Researcher: The target is a putative quinol monooxygenase from Phenylobacterium sp.

Target sequence: MAVIGLAVLLPSAEGRDAVMKALRDAVPKFHAEAGCELYALHESGDEIVIIEKFTDTASLDLHASGEALKAMRRAMKGLVEVKRSEVLNPLPIGGDAGVL

Starting binder: VTRILRKLLKKLKKAKGKEERKRYLDEVSAEFKTNRSKMRHPSQFFMLLSAAQDYIDDDDPETVDEAVDALQKALDREA

Modeller: All structures and binding effects here are computed, not measured.

Researcher: Is the binder predicted to bind worse after Asp57 to Asn?

Modeller: Yes, worse, so the starting design stays. Binder Asp57, on helix 3, only grazes target Lys77, and with Asn there is no reliable pose. Losing a negative charge near that lysine may matter, but so faint a contact explains little.

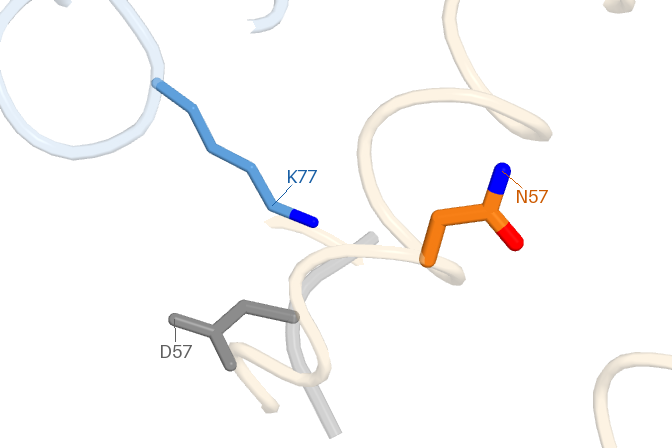
Asp57 to Asn laid onto the earlier pose near target Lys77, with the old side chain gray, the new one orange and target residues blue. Each close-up shows one of several predicted models, with close polar atoms joined by dashes; some don't hold up in repeat predictions, and the text doesn't count them.

Researcher: Is the design with Ala51 to Asp and Asp54 to Ala a predicted improvement?

Modeller: No, it's a large step backward, with no trustworthy pose. On helix 3, binder Ala51 brushes target Arg73, while binder Asp54 forms salt bridges with target Lys70 and Arg73. Alanine cannot make those bridges, and aspartate may crowd position 51. Either could be responsible.

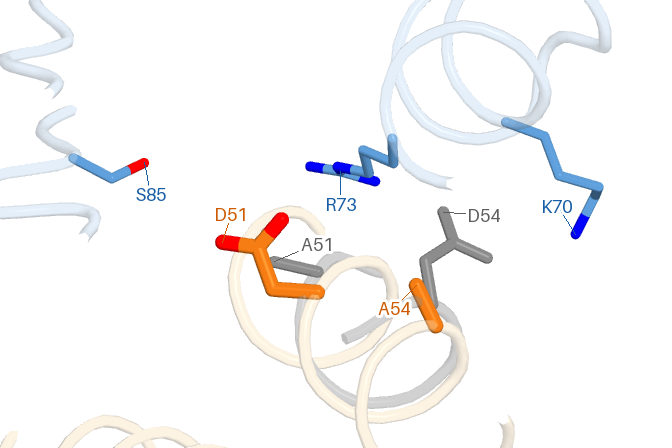
Ala51 to Asp and Asp54 to Ala laid onto the earlier pose, near target Lys70, Arg73 and Ser85.

Researcher: What would you anticipate from Leu48 to Gln?

Modeller: An improvement in predicted binding, making this the running best. Leucine on helix 3 hardly reaches target Ser85, whereas glutamine hydrogen-bonds to it, so an amide seems to suit this polar strand residue. Other contacts shift too: binder Ala51 settles against target Arg73 and binder Asp58 pairs with target Lys77, while binder Ser50 loses its hydrogen bonds.

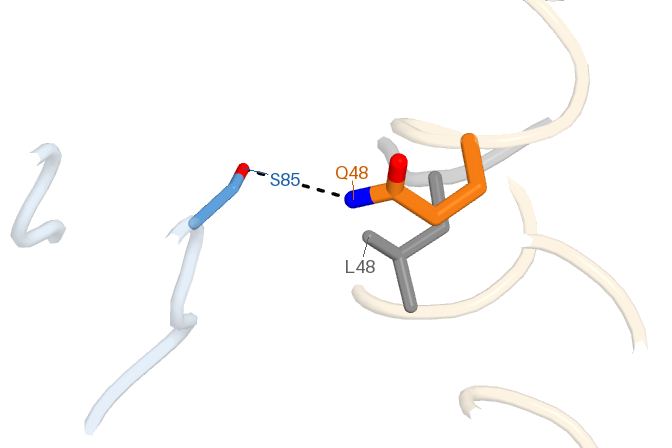
Leu48 to Gln beside target Ser85.

Researcher: With Met47 to Tyr and Thr63 to Tyr, is predicted binding worse than for the running best?

Modeller: No, it's about the same, and neither is kept. Binder Met47 rests on target Ala64, and the larger tyrosine also reaches target Leu69. On helix 4, binder Tyr63 turns a faint touch on target Lys77 into packing and hydrogen-bonds to the backbone of target Gly78. However, binder Asp54 stops packing against target Arg73, so gains and losses may cancel.

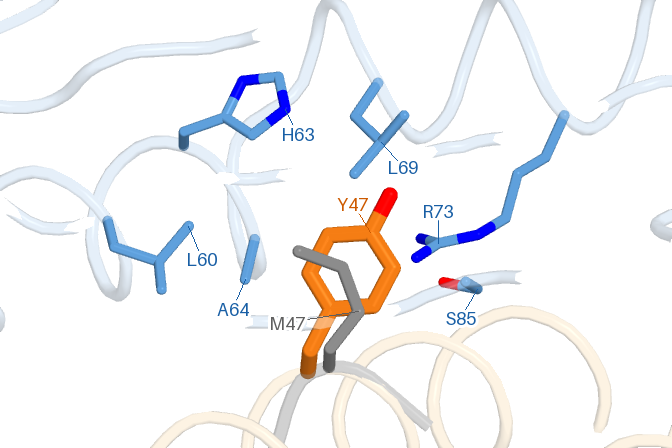
Met47 to Tyr near target Ala64 and Leu69.

Researcher: Does Phe46 to Tyr improve on the running best?

Modeller: No, it's predicted to be on par, and is set aside. Both rings sit on helix 3 against target Asp61 and Ala64, though tyrosine loses contact with target Ser65. The added hydroxyl finds no hydrogen-bond partner on the target, which may be why it brings nothing.

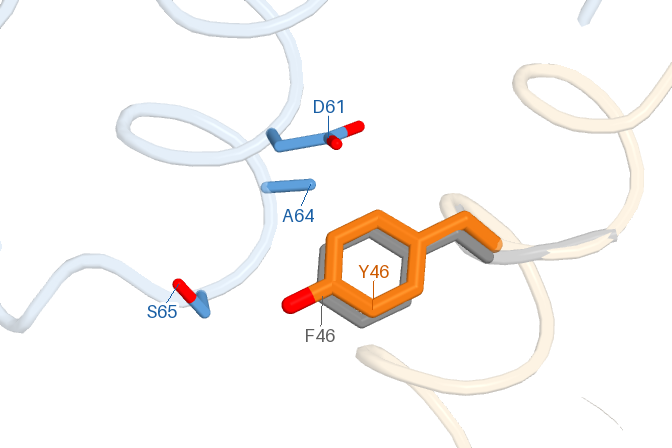
Phe46 to Tyr beside target Asp61, Ala64 and Ser65.

Researcher: What outcome would you expect from Tyr55 to Glu?

Modeller: A predicted decline, so tyrosine stays. Its ring, on helix 3, lies against target Arg73 and Lys77. Glutamate keeps contact with the arginine and adds a salt bridge, but leaves the lysine, which swaps its partner from binder Asp58 to Asp57. Covering these long side chains with a ring seems worth more than an exposed charge pair.

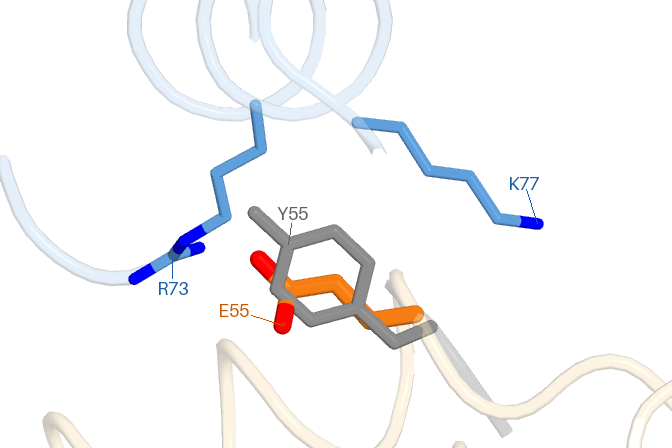
Tyr55 to Glu beside target Arg73 and Lys77.

Researcher: Do Arg36 to His and Met47 to Tyr make a worse binder?

Modeller: Yes, far worse in the prediction, with no dependable pose. Binder Arg36, on helix 2, forms a salt bridge with target Asp61, which the shorter, mostly neutral histidine would struggle to replace. Tyr47 was tolerated earlier, so suspicion falls on His36, though it is not tested alone.

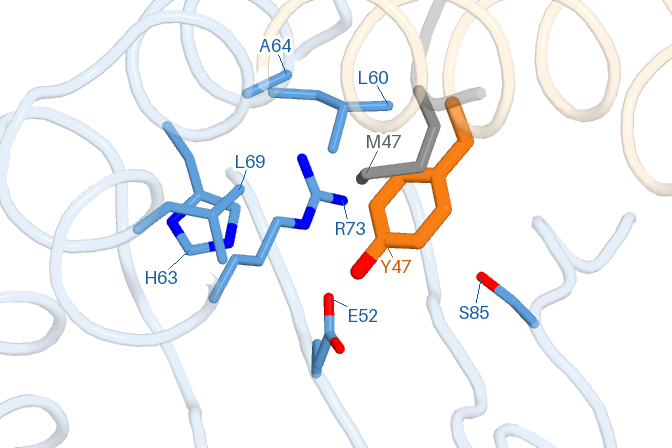
Met47 to Tyr near target Leu60, Ala64 and Leu69.

Researcher: Is the design with Met47 to Tyr and Asp54 to Gln an improvement?

Modeller: Yes, a predicted improvement, and both enter the running best. Binder Tyr47 again spans target Ala64 and Leu69. Binder Gln54 still packs against target Lys70 and Arg73, but trades aspartate's salt bridge for hydrogen bonds to Arg73 and the Lys70 backbone. A longer side chain that can donate hydrogen bonds may fit this helix better, although the credit belongs to the pair.

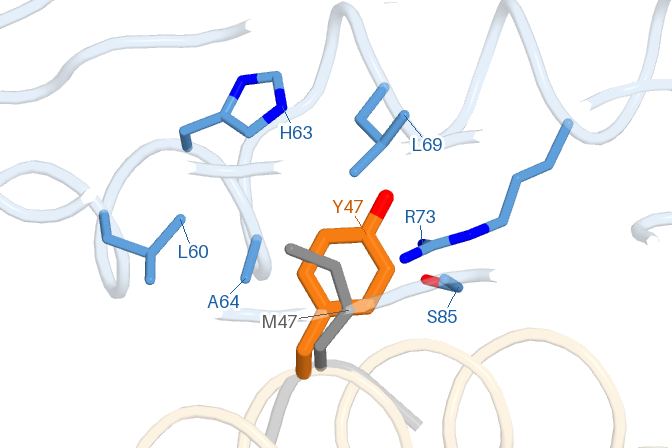
Met47 to Tyr near target Ala64, Leu69 and Arg73.

Researcher: What do you anticipate for Phe46 to Tyr with Ala70 to Phe?

Modeller: Better predicted binding, so both are carried forward. Binder Tyr46 keeps the contacts with target Asp61 and Ala64 and adds Ser65. On helix 4, binder Ala70 had no lasting contact, whereas phenylalanine lies across Val82 and Arg84 on the target's strand. Tyr46 alone was neutral in an earlier design, so this new packing is the likelier cause. The gain comes despite lost salt bridges to target Lys77 and Glu86.

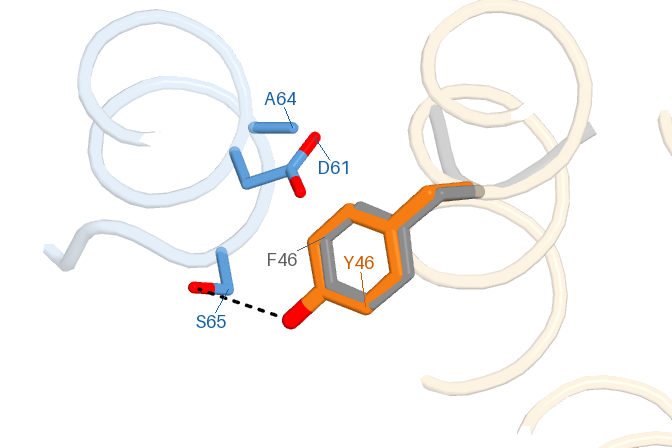
Phe46 to Tyr against target Asp61, Ala64 and Ser65.

Researcher: Is predicted binding worse after Leu9 to Val, His41 to Gln and Ser50 to Val?

Modeller: No, it's better, and this becomes the running best. Binder position 9, on helix 1, stays off the interface. In the loop, binder His41 skimmed target Asn89, while glutamine packs against target Val87. Binder Val50 replaces serine's glancing contacts with packing on target Ser65. Binder Glu66 also gains packing and a backbone hydrogen bond at target Val82. A closer fit is plausible, but no replacement can be singled out.

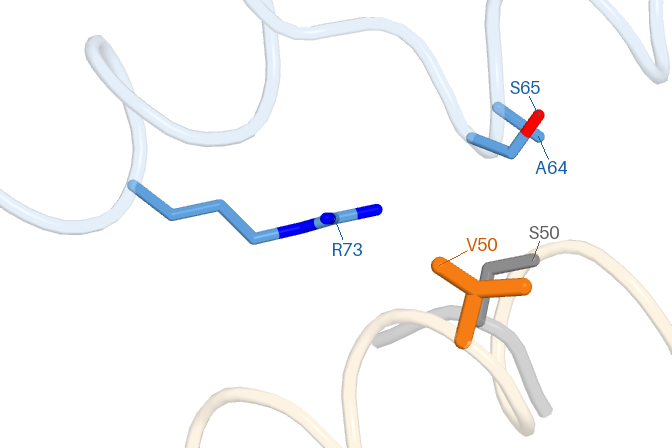
Ser50 to Val near target Ala64, Ser65 and Arg73.

Researcher: Is Arg21 to Lys an improvement over the running best?

Modeller: No, the prediction puts it on par, so arginine stays. This helix 2 position keeps its charge and has no regular target contact either way. Binder Gln44 regains a hydrogen bond to the backbone of target Ser85, without evident benefit.

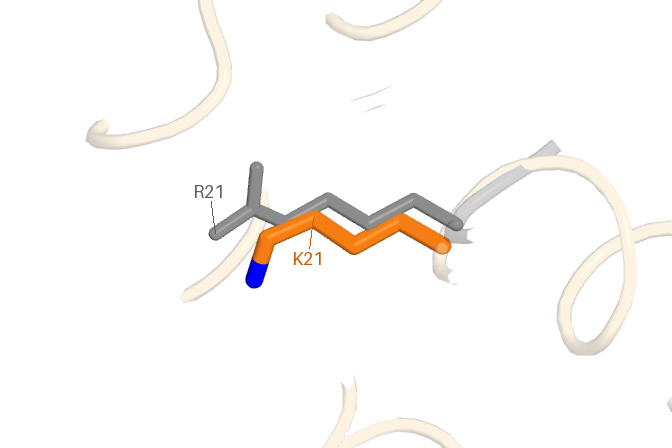
Arg21 to Lys, with no target residue close enough to be drawn.

Researcher: What would you expect from Gln44 to Asn with Asp65 to Asn?

Modeller: A large decline in predicted binding. Binder Gln44, on helix 3, packs against target Glu86 and Val87 and hydrogen-bonds to the Val87 backbone. Asparagine, one carbon shorter, keeps only the Val87 packing, and binder Ala51 loses its packing on target Arg73. Binder position 65 makes no sustained target contact, so lost reach at 44 is the more visible explanation.

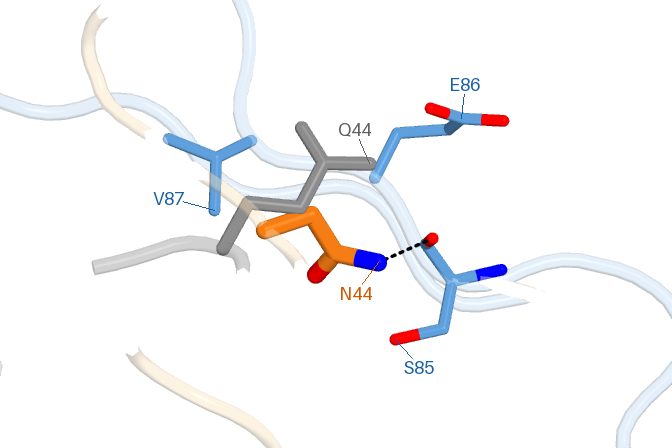
Gln44 to Asn beside target Ser85, Glu86 and Val87.

Researcher: Do Arg6 to Ser and Gln44 to Asn give a worse binder?

Modeller: Yes, it's predicted to bind worse. Binder position 6, on helix 1, is away from the interface, and Asn44 loses the same hydrogen bond and Glu86 contact on the target. The repeat suggests that length matters at 44, although the contacts don't settle why this drop is smaller.

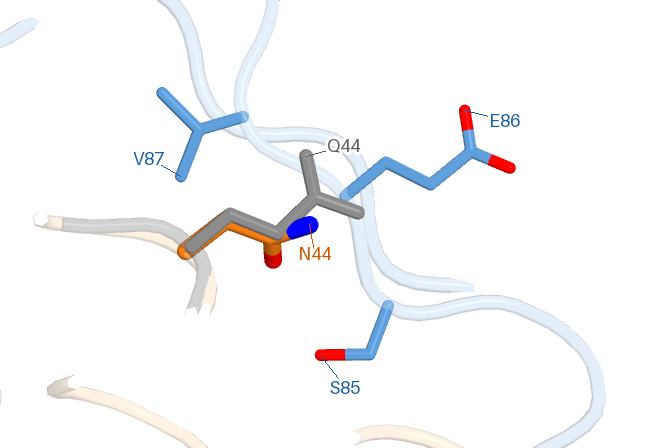
Gln44 to Asn near target Glu86 and Val87.

Researcher: Does Phe70 to Ile improve on the running best?

Modeller: No, it's a large predicted step backward. Binder Phe70 covers target Val82, Arg84 and Ser85, while isoleucine, like the original alanine, holds no contact. Binder Gln41, Ser43 and Glu66 lose interactions too, and new polar contacts elsewhere don't compensate. Being hydrophobic appears insufficient here: the site seems to need the ring's reach and flat face.

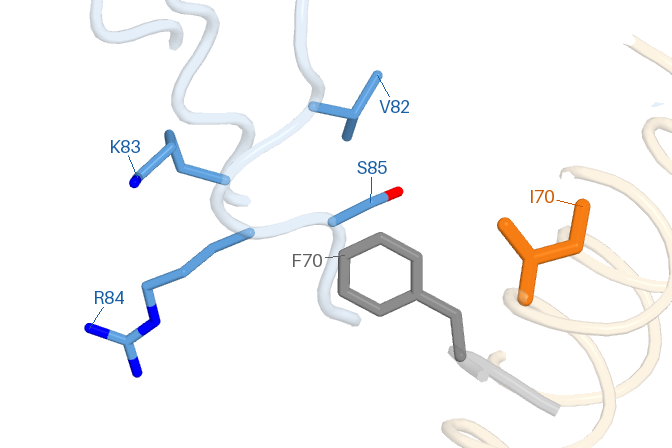
Phe70 to Ile beside target Val82, Arg84 and Ser85.

Researcher: What do you anticipate for Gln44 to Ser with Glu66 to Asp?

Modeller: A steep predicted decline. Binder Ser44 keeps the hydrogen bond to the target's Val87 backbone but loses the packing on Glu86 and Val87. On helix 4, binder Asp66 has glutamate's charge yet loses both the packing and the hydrogen bond at target Val82. Both seem too short to lie along the strand, and their effects can't be separated.

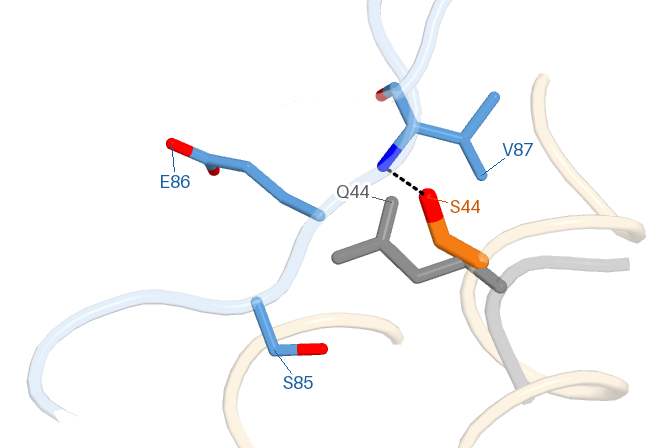
Gln44 to Ser beside target Ser85, Glu86 and Val87.

Researcher: Is the binder worse after Gln54 to Glu?

Modeller: Yes, far worse by prediction. Glutamate forms a salt bridge with target Arg73 and still touches target Lys70, but loses the Arg73 packing and the hydrogen bond to the Lys70 backbone. Unlike glutamine, it cannot donate to a backbone carbonyl. Aspartate was workable here earlier, so the trouble is probably the lost amide interactions rather than negative charge as such.

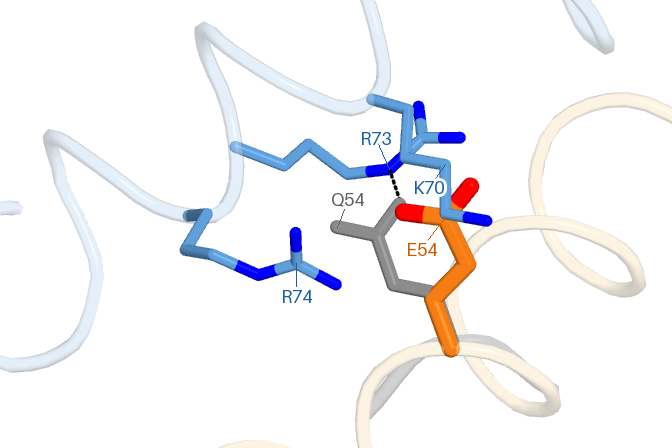
Gln54 to Glu near target Lys70, Arg73 and Arg74.

Researcher: Which design is best overall?

Modeller: The one carrying Leu9 to Val, His41 to Gln, Phe46 to Tyr, Met47 to Tyr, Leu48 to Gln, Ser50 to Val, Asp54 to Gln and Ala70 to Phe. It is predicted to bind far better than the start, with a confidently modelled interface.

Final binder: VTRILRKLVKKLKKAKGKEERKRYLDEVSAEFKTNRSKMRQPSQFYYQLVAAQQYIDDDDPETVDEAVDFLQKALDREA

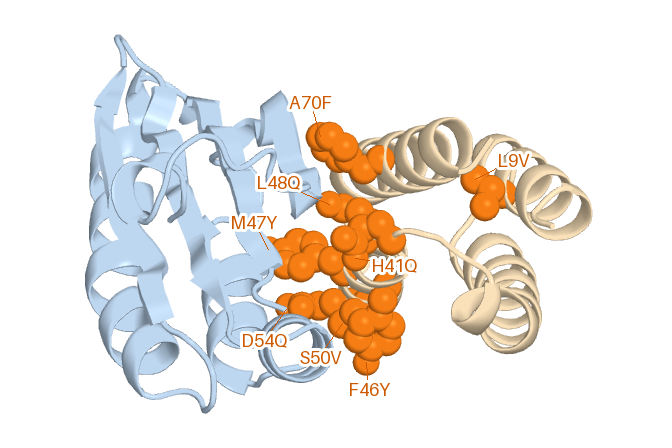
The final complex, with the target pale blue, the binder pale orange and side chains that differ from the start as orange spheres.

Researcher: What does this target want from a binder?

Modeller: Along the target's strand, the predictions favor side chains with reach: an aromatic ring at binder position 70 over target Val82 and Arg84, and glutamine at 48 for target Ser85. With less isolated evidence, they favor binder Gln44 and Glu66, which combine packing with backbone hydrogen bonds.

Against the target's helices, they favor a neutral amide at binder 54 and a ring at 55, both meeting target Arg73. Binder Arg36 appears worth keeping opposite target Asp61, as do Ala51 and Asp57. Binder 46 accepts either Phe or Tyr, while Tyr47, Val50 and Gln41 add packing but help only as parts of combinations.

The predictions argue against shortening the side chains that reach the strand, and against assuming that a basic patch calls for more acids. Glutamate at binder 54 or 55 gains a salt bridge, yet loses packing and is predicted to bind worse.